Interviewer: The target is a DUF6894 domain-containing protein from an unclassified Methylobacterium: MPRYHFNVYDGKSTLDQEGTELNSIEEARFAAVCLAGRIILENFKHICSSDEWRLEVADENGLLLIWLDFTMIESPIVETMRRRPNYQS

The starting binder is a nanobody: QVQLQESGGGLVQAGGSLRLSCAASGRTSSIYTMGWFRQAPGKEREFVAAVRLSSGSTYYADSVKGRFTISRDNAKNTVFLQMNSLKPEDTAVYYCAGDPINLSGGLLDYAAYWGKGTQVTVSS

Predicted starting complex, target first:
């Protein structure tokens, strides 16, 4: 079976040295999307406007097959709202 | 879906041993990696050990290497954590985790399946 490596870059590199044997690239894509969703969900309390990270799926030769980028960007007006809240907002 | 159930926690004196079990049920054919985490009061959850169910490859946090051994029962999708030379610092709730891909290292924090935990208390 093909082997896929799921690497995460979020200011640190978490490299998947062993990889996972999956039946197809479609299974690897599904696993990648599900993993990304769990990373987002688990970190939602710490996500800020400048957060970005990447999940990469590579084959055994290091060929990049799938590339997921997460970025959260807020309008500058949102930061203004935080600095001068019409409290009790 | 997949359900994980821990057992074997308890109170033990420093220097003693305990063996934890985690039984997987449901769609267990979708589990590729299983492992253990622990969380002490007021601390963040930390990785302890993991095993790939297909290959038997094992991984350990530096804090437990040489003292803890993870193993598996392939026939029943059960993993065990043999904890030897226990220290008061090992006191924590121990959680079983599982995932459909290899999440060795820090990524197992994002495992899809989690048990409810079992308390391990090591008295001095």
């Amino acid at each position: 079976m093909p082997r896929y490596h799921f690497n995460v870059y979020d200011g640190k590199s978490t490299l998947d040295q062993e990889g996972t044997e999956l039946n197809s690239i479609e299974e690897a894509r599904f696993a990648a999307v599900c993993l990304a969703g769990r990373i987002i969900l688990e970190n939602f309390k710490h996500i800020c406007s400048s957060d970005e990270w990447r999940l990469e799926v590579a084959d055994e030769n290091g060929l990049l097959l799938i590339w997921l980028d997460f970025t959260m960007i807020e309008s500058p007006i949102v930061e203004t709202m935080r600095r001068r809240p019409n409290y009790q907002s | 879906q997949v359900q994980l159930q821990e057992s074997g926690g308890g109170l033990v004196q420093a220097g003693g041993s305990l063996r934890l079990s985690c039984a997987a049920s449901g769609r267990t054919s979708s589990i590729y990696t299983m492992g253990w985490f622990r969380q002490a009061p007021g601390k963040e959850r930390e990785f302890v050990a993991a095993v790939r169910l297909s290959s038997g490859s094992t991984y350990y946090a530096d804090s437990v290497k040489g003292r803890f051994t993870i193993s598996r029962d392939n026939a029943k999708n059960t993993v065990f954590l043999q904890m030897n030379s226990l220290k008061p610092e090992d006191t924590a709730v121990y959680y079983c985790a599982g995932d459909p891909i290899n999440l060795s290292g820090g990524l197992l924090d994002y495992a899809a399946y989690w048990g409810k935990g079992t308390q391990v208390t090591v008295s001095s």

How does it sit?

Designer: All structures and binding changes here are computed by a model, not measured. Numbering runs sequentially along each chain, without an antibody scheme. The binder's CDR2 loop gathers around target E18, while CDR1 meets target T20 and E21. CDR3 stretches from the target's strand residues F6, V8 and T14 to the helix bearing L35, R38 and E42.

Interviewer: Binder Y32 rests on target T20 and hydrogen-bonds to the E21 backbone, while binder A111 grazes target R38. Suppose we change Y to K at position 32 and A to F at position 111. Is that an upgrade?

Designer: Yes, a predicted upgrade, and this becomes the parent sequence. K32 keeps the T20 contact without the hydrogen bond, and F111 still only grazes R38. Binder N102 gains a hydrogen bond to target E18 as binder Y59 loses one, and binder Y110 replaces L103 against target L35. Neither substitution can be credited alone.

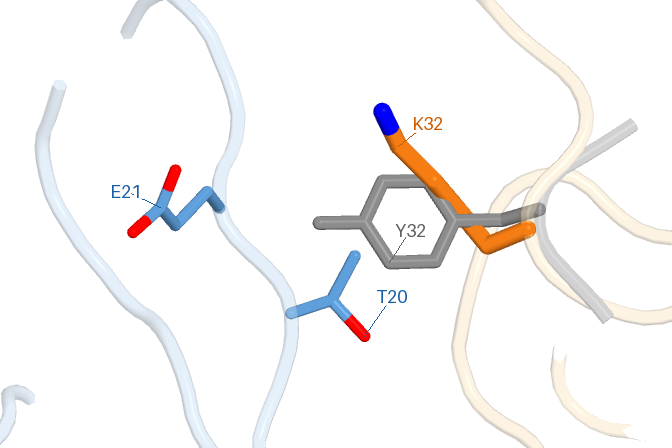
Y to K at position 32 beside target T20 and E21, with the old side chain gray, the new one orange and target residues blue. In every panel, a dashed line is a polar contact in that particular model; some don't hold up in repeat predictions, and the text doesn't count them.

Interviewer: Binder G106 brushes target T14. Will the target be bound less tightly after G to V at position 106?

Designer: Yes, less tightly, the model predicts. No reliable pose emerges, but the loop may need glycine's backbone freedom.

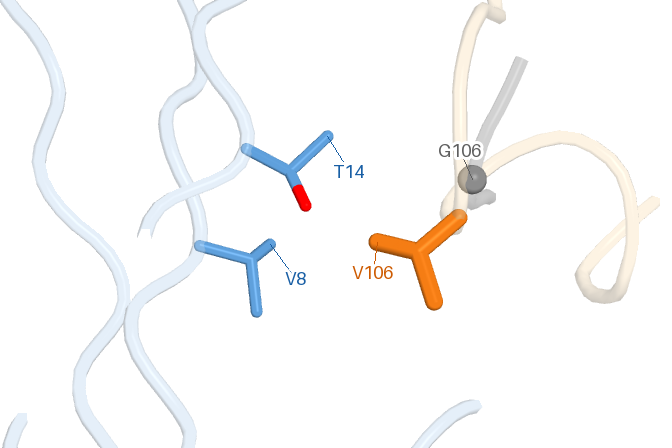
G to V at position 106, with target V8 and T14.

Interviewer: Would changing that same glycine by target T14, G to L at position 106, leave binding any different from the parent sequence?

Designer: Yes, it is predicted to be weaker. Leucine settles against T14, but binder L107 loses that contact and binder N102 lets go of target E18. Bulk here probably disturbs the loop, so glycine stays.

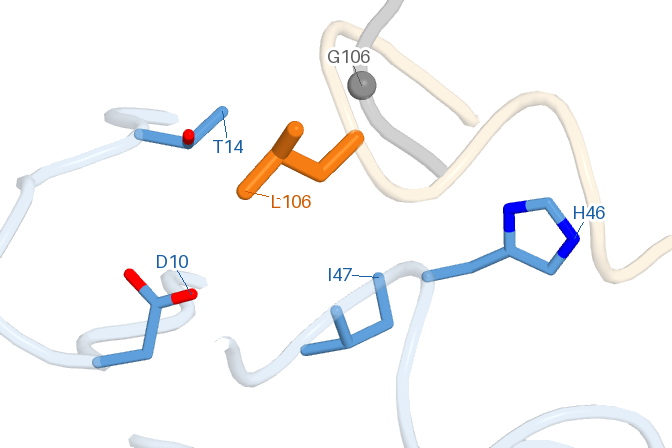
G to L at position 106, with target D10, T14, H46 and I47.

Interviewer: Binder L103 now only skims target L35. Would L to F at position 103 make the binder better?

Designer: Probably not; it looks far worse. The model cannot place it reliably, so a poor fit for the rigid ring is only a guess.

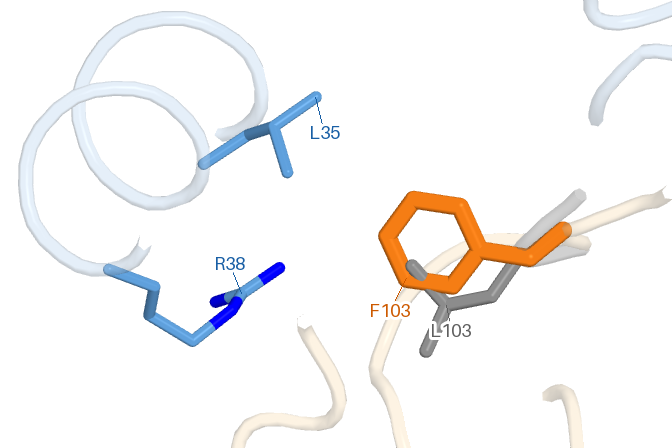
L to F at position 103, with target L35 and R38.

Interviewer: Binder S104 lightly touches target T14, L15 and D16. I'm deciding whether to order S to K at position 104. Does it bind better or worse?

Designer: Worse; predicted binding drops. Lysine might seem suited to acidic D16, but there is no dependable pose to explain the result.

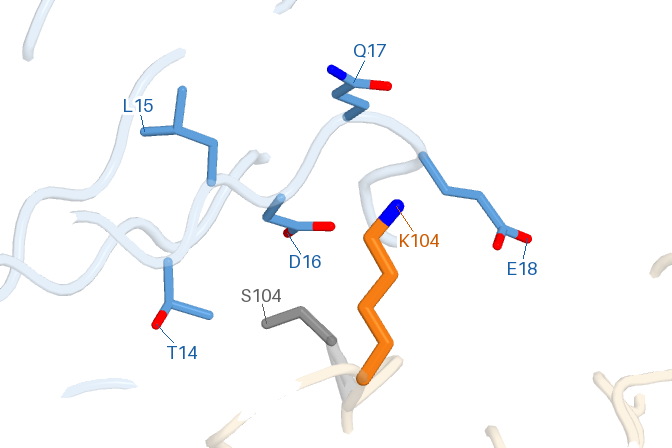
S to K at position 104, with target T14 through E18.

Interviewer: Binder K32 lies against target T20, and binder F111 grazes target R38. Is binding impaired by K to N at position 32 with F to W at position 111?

Designer: Yes, impaired in the prediction. Both new residues touch what the old ones did, so the contacts don't explain it.

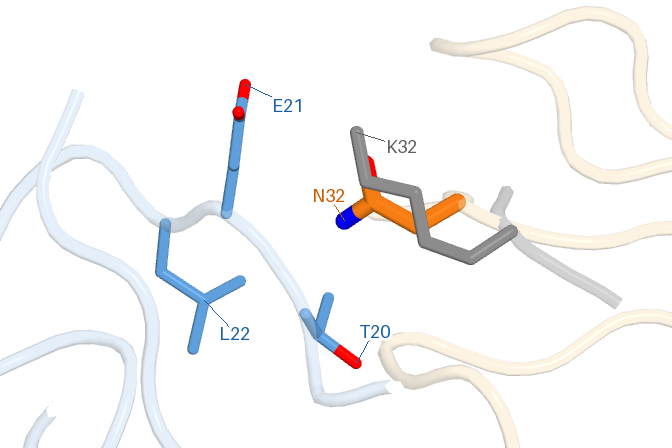
K to N at position 32, with target T20, E21 and L22.

Interviewer: Binder D109 and F111 just reach target E42 and R38, respectively. Would D to E at position 109 with F to T at position 111 be an upgrade?

Designer: No, a large predicted downgrade. The pose is uncertain, and this trial cannot separate the longer acid from the lost ring.

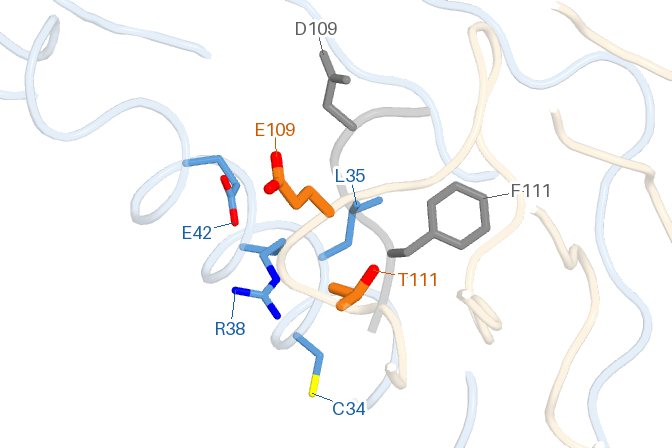
D to E at position 109 and F to T at position 111, laid onto the earlier design's pose, with target C34, L35, R38 and E42.

Interviewer: In CDR2, R52 forms a salt bridge with target E18, which binder S55 brushes. Will the target be held less tightly after R to L at position 52 and S to Y at position 55?

Designer: Yes, less tightly, as modelled. Y55 hydrogen-bonds to target R3, but L52 lies against E18 without a salt bridge, and binder N102 loses E18. Depriving that carboxylate of polar partners may be the cost.

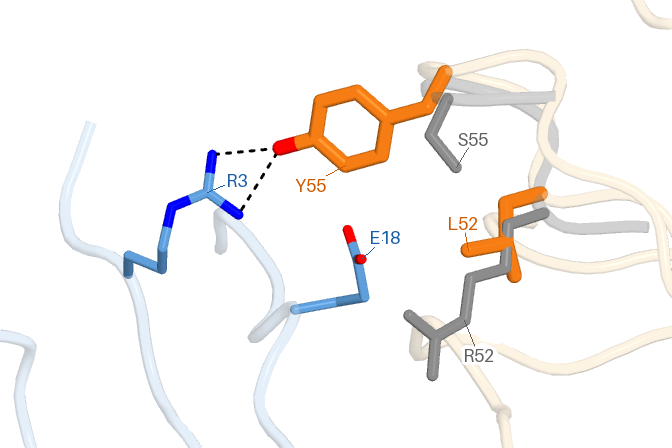
R to L at position 52 and S to Y at position 55, with target R3 and E18.

Interviewer: Binder F111 has only glancing contact with target R38. Would F to Q at position 111, alone, change binding?

Designer: Yes, predicted binding is far weaker, with no trustworthy pose. The ring evidently matters more than its contact suggests, perhaps by supporting the shape of CDR3.

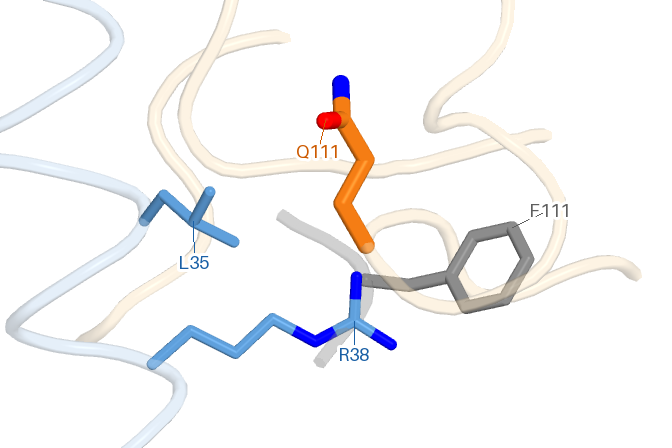
F to Q at position 111, with target L35 and R38.

Interviewer: Binder R52 lies against target E18 and pairs with its charge. Would R to H at position 52 make the binder better?

Designer: Probably, yes, and it joins the parent sequence. H52 rests against E18 and hydrogen-bonds to it. Binder S55 gains a bond to it too, though binder N102 loses its packing there. A compact polar residue may let neighbors approach the carboxylate more closely.

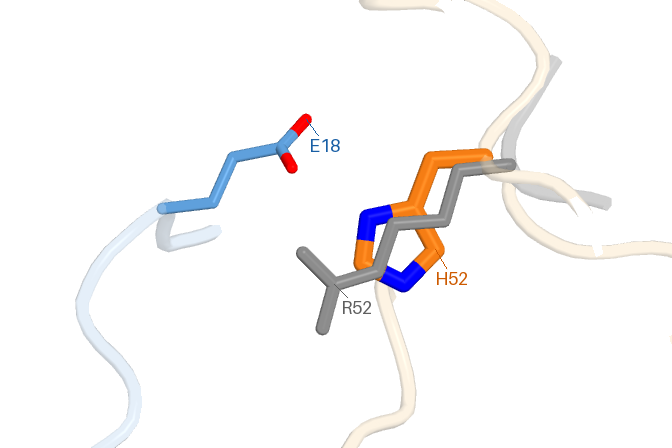
R to H at position 52, with target E18.

Interviewer: Binder I101 sits against target F6 and T20, and binder A112 against target R38. If I order I to F at position 101 with A to L at position 112, should I expect better or worse binding?

Designer: Worse; predicted binding drops sharply, and the pose is unresolved. The ring may be too large for isoleucine's place, but either substitution could be responsible.

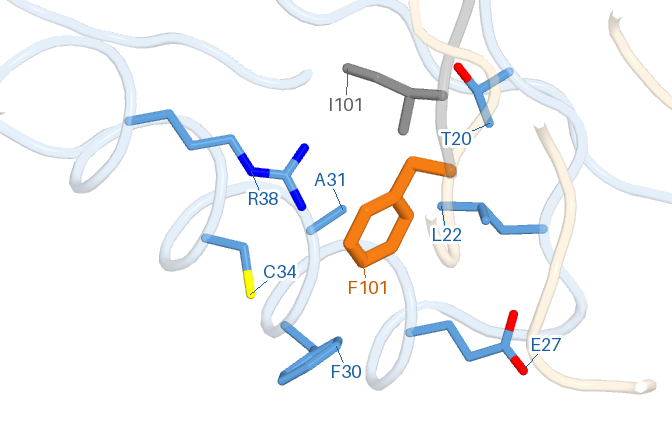
I to F at position 101, with target residues including T20, L22, F30 and C34.

Interviewer: Binder Y110 nestles among target L35, R38, I39 and E42, hydrogen-bonding to N43 and, through its own backbone, to R38. Is binding impaired by Y to W at position 110?

Designer: Yes, severely, by prediction. Tryptophan keeps the backbone bond but loses the N43 bond and the packing against R38. The site seems to suit tyrosine's smaller ring and hydroxyl.

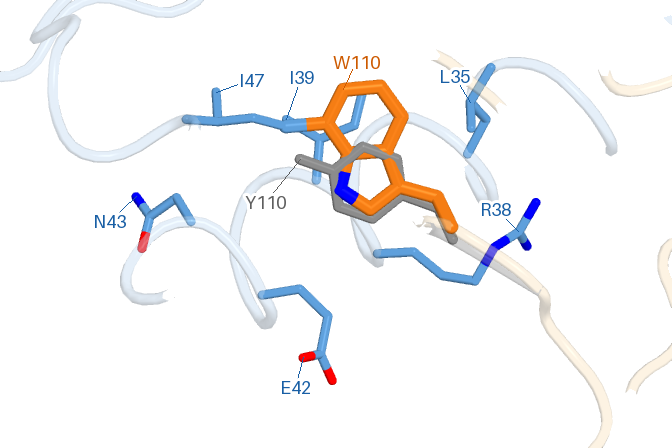
Y to W at position 110, with target L35, R38, I39, E42, N43 and I47.

Interviewer: Binder H52 hydrogen-bonds to target E18, and binder A112 leans on target R38. Suppose we combine H to R at position 52 and A to L at position 112. An upgrade?

Designer: No, a large computed downgrade. The salt bridge returns and L112 reaches target F30 as well as R38, but binder N102 loses its bond to E18. Giving up histidine probably contributes, though leucine's share is unknown.

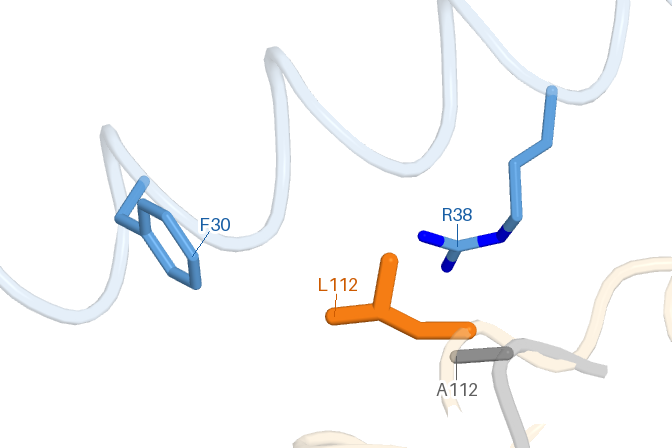
A to L at position 112, with target F30 and R38.

Interviewer: Binder S55 and S57 hydrogen-bond to target E18. In CDR3, P100 skims target T20 and L22, and A112 meets target R38. Take S to G at position 55, S to T at position 57, P to L at position 100 and A to L at position 112. Will the target be bound less tightly?

Designer: No, more tightly in the model, and all four carry forward. T57 keeps the E18 bond, which G55 gives up. L100 covers target F30, A31 and C34, and L112 also meets C34. Burying that hydrophobic helix face may outweigh losing binder D99's salt bridge and binder Y110's backbone bond to R38, but no substitution is isolated.

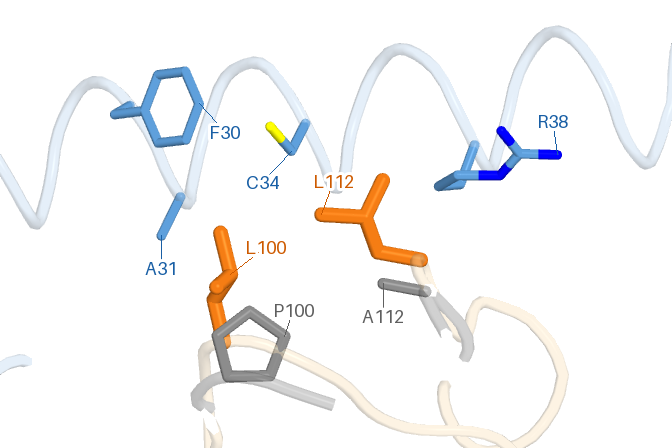
P to L at position 100 and A to L at position 112, with target F30, A31, C34 and R38.

Interviewer: Binder G105, in CDR3, makes no consistent target contact. Would G to E at position 105 make any difference?

Designer: Yes, predicted binding is stronger, and the substitution is kept. Glutamate finds no steady partner either, so contacts leave the gain unexplained.

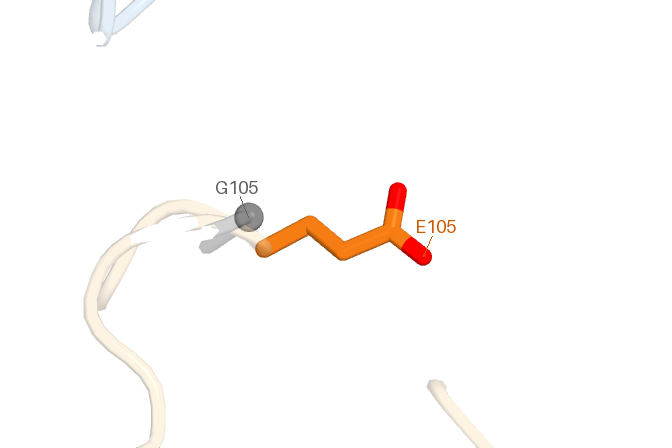
G to E at position 105, with no target residue close enough to draw.

Interviewer: Binder N102 hydrogen-bonds to target E18, G19 and T20, while binder Y110 lies along the target helix, bonded to N43. Would N to Y at position 102 with Y to S at position 110 make the binder better?

Designer: Probably not; it looks far worse. Y102 rests on T20 and keeps only its backbone bond there, while S110 scarcely reaches target R38. Binder T57 also loses its bond to E18. Although binder D99 regains its salt bridge, two anchors appear damaged together.

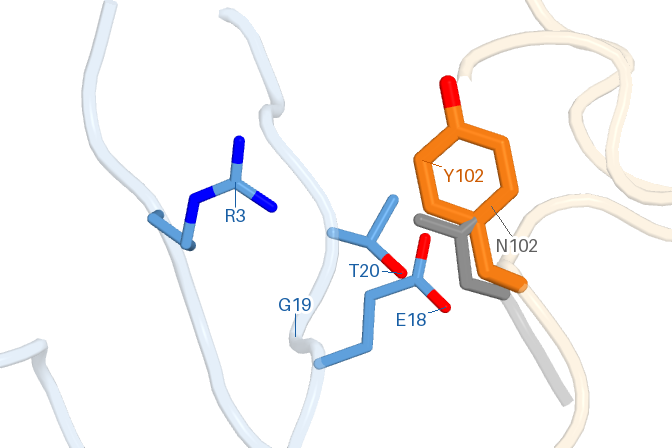
N to Y at position 102, with target R3, E18, G19 and T20.

Interviewer: Which design comes out best overall?

Designer: The parent sequence carrying E105, which has a confidently modelled interface and is predicted to bind far better than the start: QVQLQESGGGLVQAGGSLRLSCAASGRTSSIKTMGWFRQAPGKEREFVAAVHLSGGTTYYADSVKGRFTISRDNAKNTVFLQMNSLKPEDTAVYYCAGDLINLSEGLLDYFLYWGKGTQVTVSS

Its new residues are K32, H52, G55, T57, L100, E105, F111 and L112.

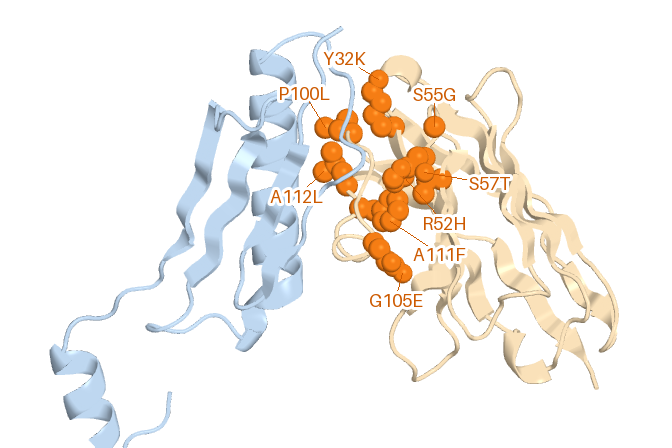
The final complex, with the target pale blue, the binder pale orange and side chains that differ from the start as orange spheres.

Interviewer: What does this target want from a binder?

Designer: The predictions favor compact hydrogen-bonding partners around target E18, supplied by binder H52, T57 and N102. They favor aliphatic side chains nearby: binder L100 and L112 on the helix around target C34, binder I101 on target F6 and T20, and binder L107 on target V8 and T14. Position 110 suits tyrosine, which lies along the helix and bonds to target N43. Phenylalanine at 111 and glutamate at 105 are favored for less visible reasons.

They argue against bulk at binder position 106, phenylalanine at 103, lysine at 104 and tryptophan at 110, and against new contacts that cost binder N102 its hold on target E18. Context matters too: binder L112 appears in both gains and losses, so it is supported only alongside the substitutions it is kept with.